Swapping residues in a nanobody against the bgl antiterminator PRD domain

The starting design is a 117-residue nanobody set against a mostly helical face of its target, the PRD domain of the Escherichia coli cryptic beta-glucoside bgl operon antiterminator. All structures and binding effects here come from computation, not experiment.

Target: DVAGVTQLMREMLQLIKFQFSLNYQEESLSYQRLVTHLKFLSWRILEHASINDSDESLQQAVKQNYPQAWQCAERIAIFIGLQYQRKISPAEIMFLAINIERVRKEH

Starting binder: QLQLVESGGGLVQAGGSMRLSCAASGFSKNYIIGWHRQAPGKQRELVAKILRSFTGYDDSVKGRFTISRDNTKNTVYLQMNSLKVEDTAVYYCAAERFVGSKWRDYWGQGTQVTVSS

Modelled complex:
Amino acid sequence: DVAGVTQLMREMLQLIKFQFSLNYQEESLSYQRLVTHLKFLSWRILEHASINDSDESLQQAVKQNYPQAWQCAERIAIFIGLQYQRKISPAEIMFLAINIERVRKEH
Amino acid sequence: QLQLVESGGGLVQAGGSMRLSCAASGFSKNYIIGWHRQAPGKQRELVAKILRSFTGYDDSVKGRFTISRDNTKNTVYLQMNSLKVEDTAVYYCAAERFVGSKWRDYWGQGTQVTVSS
């Protein structure tokens, strides 16, 4: 459902922008990577698919090094759970946090 | 029509209260709406923001200001309590909208808030 993917992408972009009071640099590579990641994450959410958890030590390193981006990713996970009744894995949270951190650091 | 129209500003004594209103025609709860302020000689700063049920506040106003939304009237409010002289500024309502593939900012005209000691 293309309309559903677009809506969920927009909602996640809005949450990130809200969390950090960001003005996205829409021509930047980091923003384009974030948008692409959110598109595929939205497809996985709507299709009830997930990336398998595989490396807890990497997840913990990302959480420790990027705590603000991690907290934002957790807020997105809570939103997805409430609005779409879907859990996202810690691996999804980790990759989301990495992409959020790249955009956050540029602002 | 997409419009932001502020009202409710004026003169108030320190310690007093005031409520600002932002008529946000065309902006639903799925848009980020915020109150900003600009004091003389200072840069415009975010005061409070709302998206759906999420709110955020500048540290200088936490516990004193409350942002809220009436979706049936498309109106966003800023309840300002325990006002200080330092809160004197022009207050602006702003909205952020994702249109096509780009983010757009919309601003109201501003309303003056003056807090006298």

Numbering is sequential along each chain, not an antibody scheme. In CDR1, Asn30 hydrogen-bonds through its backbone to target Gln14, and Ile32 rests against target Gln14, Lys17 and Phe18. In CDR2, Lys49, Leu51 and Phe54 surround target Phe18, while Arg52 forms a salt bridge with target Glu11. In CDR3, Glu96 pairs with target Lys17, and Phe98 and Trp103 cover the area around target Leu13. Each mutant is built on and compared with the template, the best design so far.

Problem 1. Is the mutant with p.Phe54Ile and p.Lys102Tyr predicted to bind the target more strongly?

Solution. No, it is predicted to bind far more weakly, and the template stays. Binder Phe54 lies against target Leu15, Phe18 and Arg75, whereas CDR3's Lys102 only grazes target Glu26. Losing the aromatic ring is the likelier cause, but the swaps come together and the mutant cannot be placed reliably on the target.

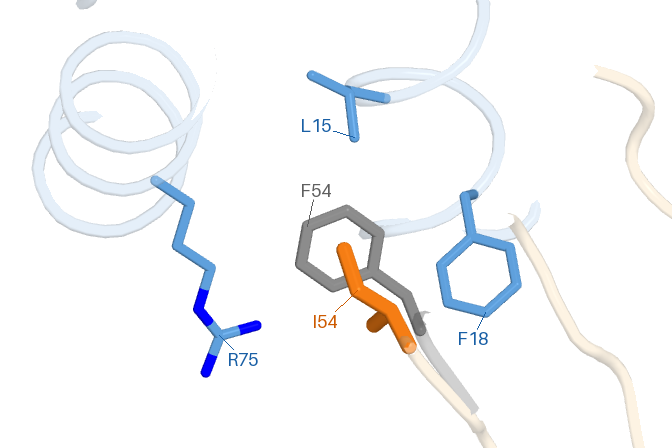
The p.Phe54Ile swap beside target Leu15, Phe18 and Arg75, with the old side chain gray, the new one orange and target residues blue. In every panel, a dashed line is a polar contact in that particular model; only those that persist from model to model count as bonds in the text.

Problem 2. How does p.Val99Glu affect the binder's recognition of the target?

Solution. Predicted recognition improves, and this mutant becomes the template. Neither valine nor the negatively charged glutamate keeps a lasting contact with the target from this CDR3 position, so the contacts do not explain the gain.

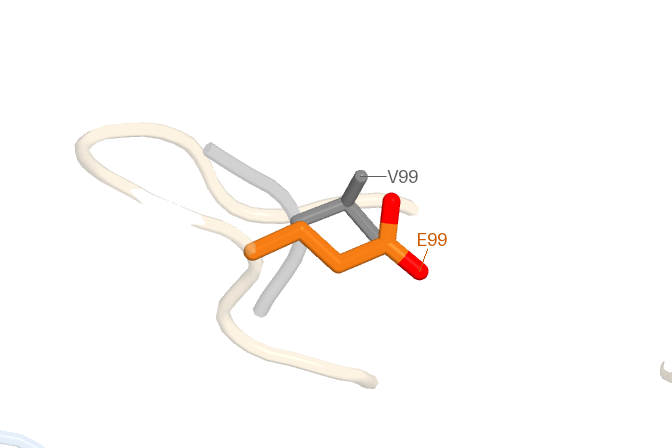
The p.Val99Glu swap, with no target residue near enough to draw.

Problem 3. Evaluate p.Arg52Tyr with p.Gly56Asn: better binder, worse binder, or equivalent?

Solution. Equivalent, as modelled, so neither swap is kept. Binder position 52 trades its salt bridge to target Glu11 for packing against target Leu15, still touching target Phe79. Also in CDR2, Asn56 only brushes target Phe18, as glycine does. Binder Phe54 gains target Ile78 and Phe79, but contacts lost in CDR1 and CDR3 may offset that.

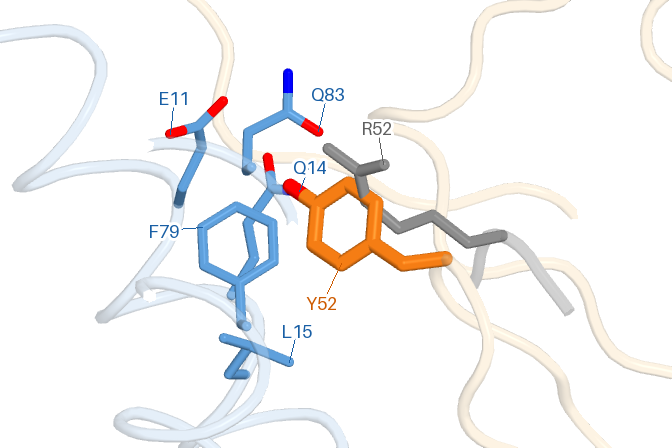
The p.Arg52Tyr swap with target Glu11, Gln14, Leu15, Phe79 and Gln83.

Problem 4. Suppose p.Arg97Pro, p.Phe98Leu and p.Glu99Val are introduced. What happens to binding?

Solution. It is expected to weaken, and the template stands. These CDR3 swaps shift the pose. Binder Pro97 and Leu98 make backbone hydrogen bonds to target Lys17, and binder Val99 meets target Glu26, but binder Trp103 leaves target Leu13 and Gln14. Undoing the helpful Glu99 may contribute, as may proline's restricted backbone. New contacts alone do not make a better design.

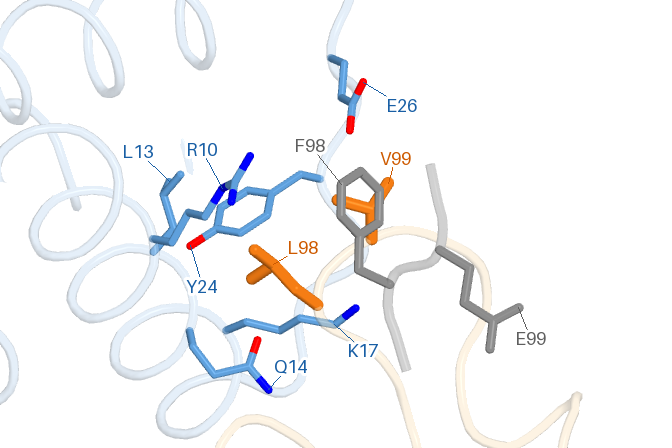
The p.Phe98Leu and p.Glu99Val swaps near target Arg10, Leu13, Lys17 and Glu26, with the old binder laid onto the new pose.

Problem 5. Is the mutant with p.Ile32Val and p.Ser101Asp predicted to bind more strongly?

Solution. No, computed binding is far weaker, and the mutant is dropped. In the template, Ile32 touches target Lys17 and Phe18, and CDR3's Ser101 skims target Glu26. Valine may leave a gap, or aspartate may repel that glutamate. With no trustworthy pose for the mutant, both remain guesses.

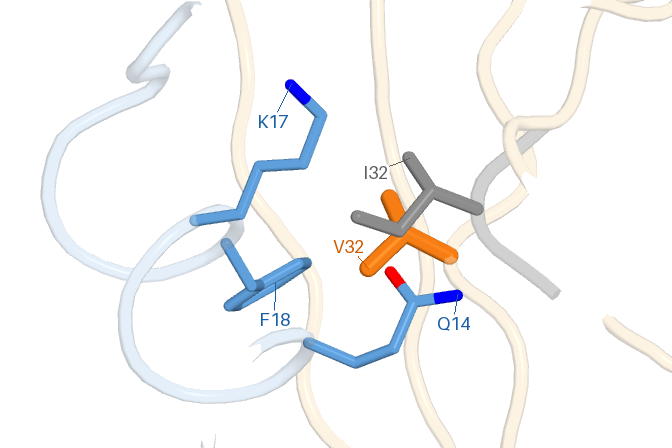
The p.Ile32Val swap with target Gln14, Lys17 and Phe18.

Problem 6. What does p.Gly56Asn alone do to recognition?

Solution. Modelled recognition looks essentially the same, and the template is unchanged. Unlike glycine, binder Asn56 settles against target Phe18 and hydrogen-bonds to target Arg75, and its neighbours Phe54 and Thr55 also gain contacts. Packing lost at target Lys17 and Arg10 may cancel the benefit.

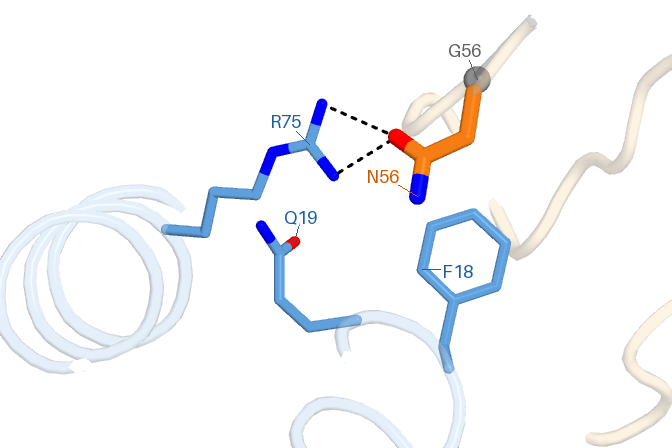
The p.Gly56Asn swap near target Phe18, Gln19 and Arg75, with the old binder laid onto the new pose.

Problem 7. Evaluate p.Asn30Tyr with p.Trp103Glu: better, worse, or equivalent?

Solution. Equivalent in prediction, so the template remains. Binder Trp103 spans target Leu13, Gln14, Lys17, Tyr24 and Glu26, and glutamate holds none of them. In a shifted pose, binder Tyr30 lies against target Arg10 and Gln14 and hydrogen-bonds to target Gln7, while binder Lys29 pairs with target Glu11. CDR1 may be making up for what CDR3 loses.

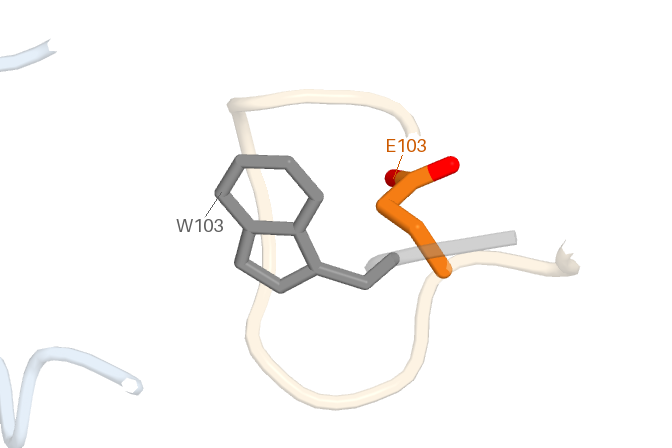
The p.Trp103Glu swap, with the old binder laid onto the new pose and no target residue near enough to draw.

Problem 8. Suppose the binder receives p.Asn30Gly, p.Ser53Val and p.Gly56Asn. What happens to binding?

Solution. It is predicted to improve, and all three swaps enter the template. In CDR2, Val53 reaches target Leu82, where serine has no stable contact, and Asn56 again engages target Phe18 and Arg75. Binder Gly30 keeps the backbone bond to target Gln14, which needs no side chain. Since Asn56 alone is neutral, the hydrophobic pairing of valine and leucine is a plausible contributor, though no mutant isolates it.

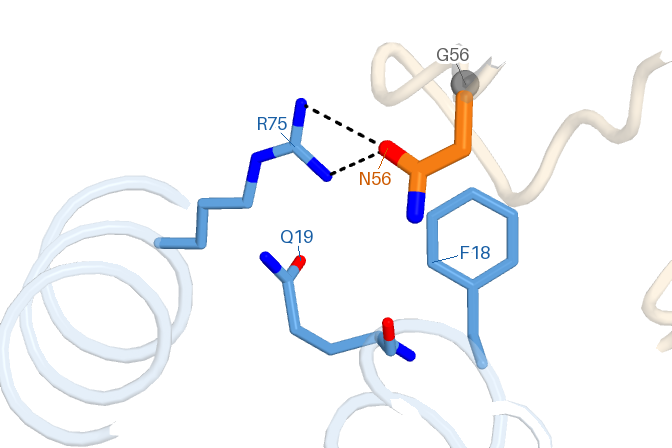
The p.Gly56Asn swap beside target Phe18, Gln19 and Arg75, with the old binder overlaid on the new pose.

Problem 9. Is the mutant with p.Ser28Thr and p.Arg52Tyr predicted to bind more strongly?

Solution. Yes, modelled binding is stronger, and this is the new template. Binder Tyr52 again gives up the salt bridge to target Glu11 and lies on target Leu15 and Phe79, a nonpolar patch suited to a ring. This time binder Ile32 regains target Lys17, a contact lost in Problem 3. Tyrosine's value may depend on its neighbours, or CDR1's Thr28 may help indirectly, though like serine it has no firm hold on the target.

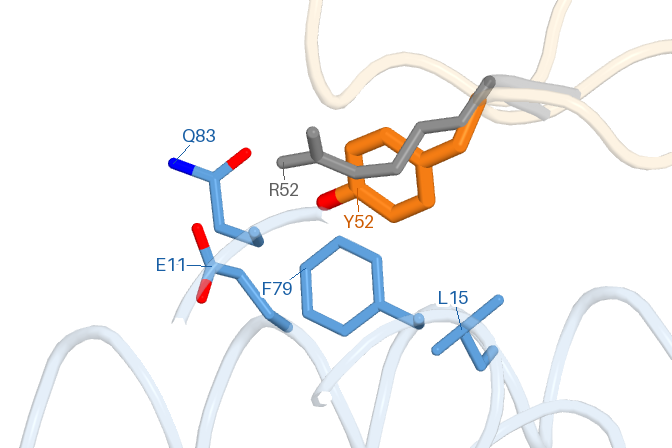
The p.Arg52Tyr swap with target Glu11, Leu15, Phe79 and Gln83.

Problem 10. How do p.Arg97Lys and p.Lys102Arg affect recognition?

Solution. Computed recognition looks much the same, and neither is kept. Both CDR3 swaps preserve a positive charge. Before and after, binder position 97 only grazes target Gln14 and position 102 has no settled contact, so there seems little to gain or lose.

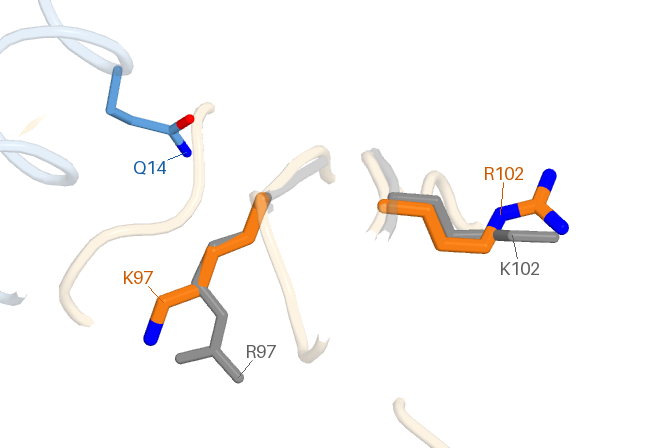
The p.Arg97Lys and p.Lys102Arg swaps with target Gln14.

Problem 11. Evaluate p.Gly30Ser with p.Leu51Ile: better, worse, or equivalent?

Solution. A worse binder by prediction, so the template holds. Binder Ser30 keeps the backbone bond to target Gln14, but binder Ile51 loses target Leu15 while retaining target Gln14 and Phe18. Binder Ile32 and Glu96 also lose target Gln14, although CDR3 gains other contacts. Isoleucine branches nearer the backbone than leucine and may fit this site less well, but serine could share the blame.

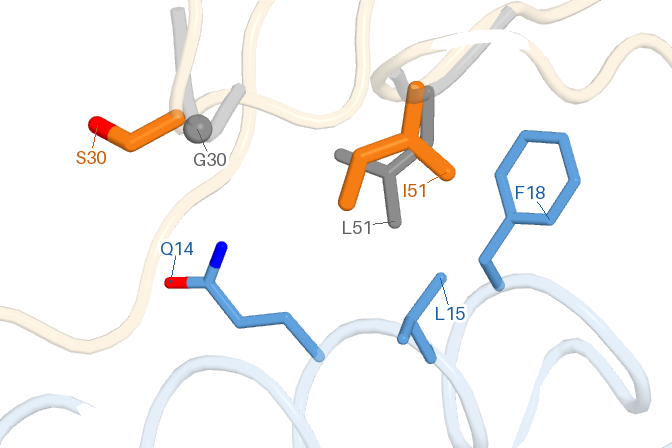
The p.Leu51Ile and p.Gly30Ser swaps with target Gln14, Leu15 and Phe18.

Problem 12. Suppose p.Val53Ser and p.Asn56Gly are introduced. What happens to binding?

Solution. It is expected to weaken greatly, and the mutant is discarded. Binder Ser53 lets go of target Leu82, and binder Gly56 loses the hydrogen bond to target Arg75 and most contact with target Phe18. The unchanged binder Phe54 also loses target Arg75, Ile78 and Phe79, suggesting that Val53 and Asn56 together help seat CDR2.

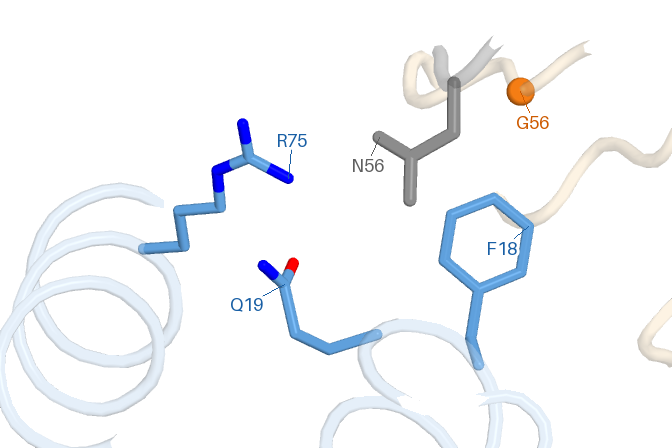
The p.Asn56Gly swap with target Phe18, Gln19 and Arg75.

Problem 13. Is the mutant with p.Arg97Lys and p.Ser101Asn predicted to bind more strongly?

Solution. No, predicted binding is comparable, and the template stays. Binder Lys97 skims target Gln14 as arginine does, and binder Asn101 only just reaches target Arg10. Such glancing CDR3 contacts probably count for little.

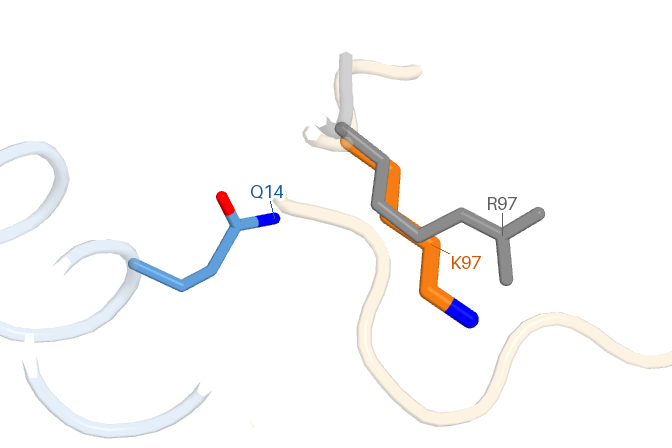
The p.Arg97Lys swap with target Gln14.

Problem 14. What do p.Ile33Val, p.Asn56Gly and p.Ser101Asn do to recognition?

Solution. Modelled recognition suffers, and none is kept. CDR1 position 33 has no lasting target contact either way, and binder Asn101 merely brushes target Glu26. Binder Gly56 gives up the grip on target Phe18 and Arg75, and binder Val53 slips off target Leu82. Asn56, neutral when added alone, may matter once Val53 is present, though an indirect effect of Val33 is possible.

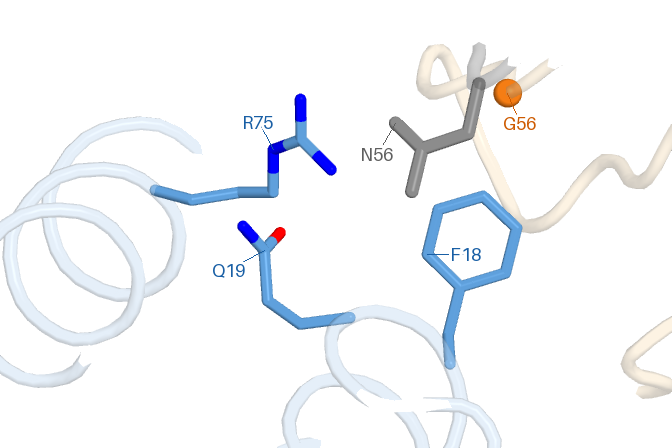
The p.Asn56Gly swap beside target Phe18, Gln19 and Arg75.

Problem 15. Evaluate p.Lys29Ser with p.Ser101Asn: better, worse, or equivalent?

Solution. Equivalent, as computed, and the template is retained. In CDR1, Ser29 loses only lysine's faint touch on target Gln83, and binder position 101 has no stable contact before or after. Both swaps appear peripheral.

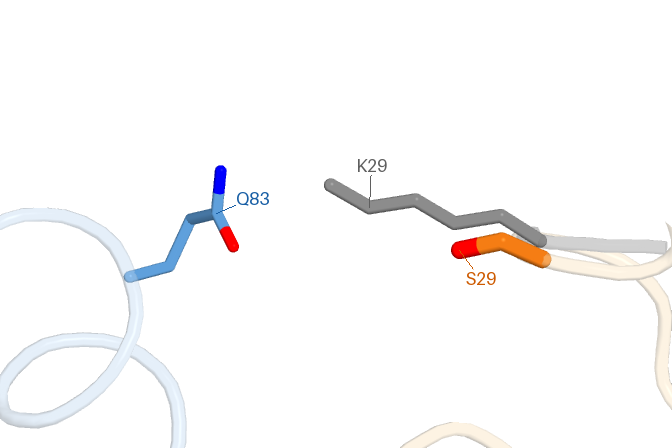
The p.Lys29Ser swap with target Gln83.

The best design overall is the mutant from Problem 9, carrying p.Ser28Thr, p.Asn30Gly, p.Arg52Tyr, p.Ser53Val, p.Gly56Asn and p.Val99Glu. It is predicted to be a far better binder than the start, with a confidently modelled interface.

Final binder: QLQLVESGGGLVQAGGSMRLSCAASGFTKGYIIGWHRQAPGKQRELVAKILYVFTNYDDSVKGRFTISRDNTKNTVYLQMNSLKVEDTAVYYCAAERFEGSKWRDYWGQGTQVTVSS

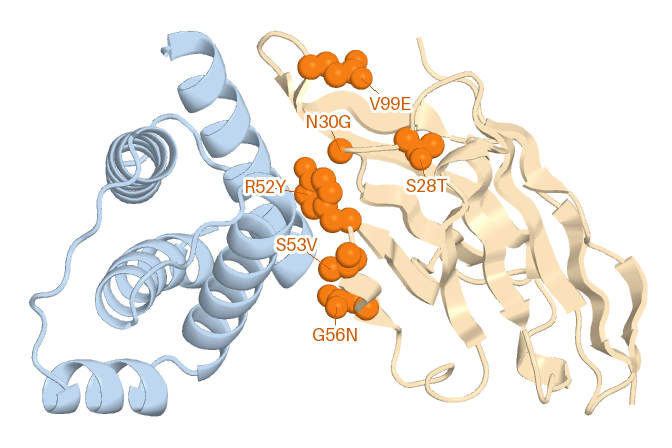
The final complex, with the target pale blue, the binder pale orange and side chains that differ from the start as orange spheres.

The predictions favor a binder whose CDR2 covers the hydrophobic patch of target Leu15, Phe18, Ile78, Phe79 and Leu82. That means leucine at binder position 51, aromatic rings at 52 and 54, and a small nonpolar side chain at 53, although these preferences all come from combined swaps. Polar contacts line the patch: binder Asn56 and the Thr55 backbone bond to target Arg75, and binder Lys49 to target Ser21.

Nearby, binder Ile32 packs beside target Phe18, the binder's Gly30 backbone meets target Gln14, and binder Glu96 pairs with target Lys17. Binder Phe98 and Trp103 add aromatic packing, though losing Trp103 is tolerated alongside Tyr30. Glutamate is favored at binder position 99 for no evident reason. The predictions argue against combinations that shrink binder Phe54 or Ile32, reshape Leu51, strip Val53 or Asn56, or rework positions 97 to 99 around a proline. Conservative swaps at binder positions 97, 101 and 102 are expected to change little.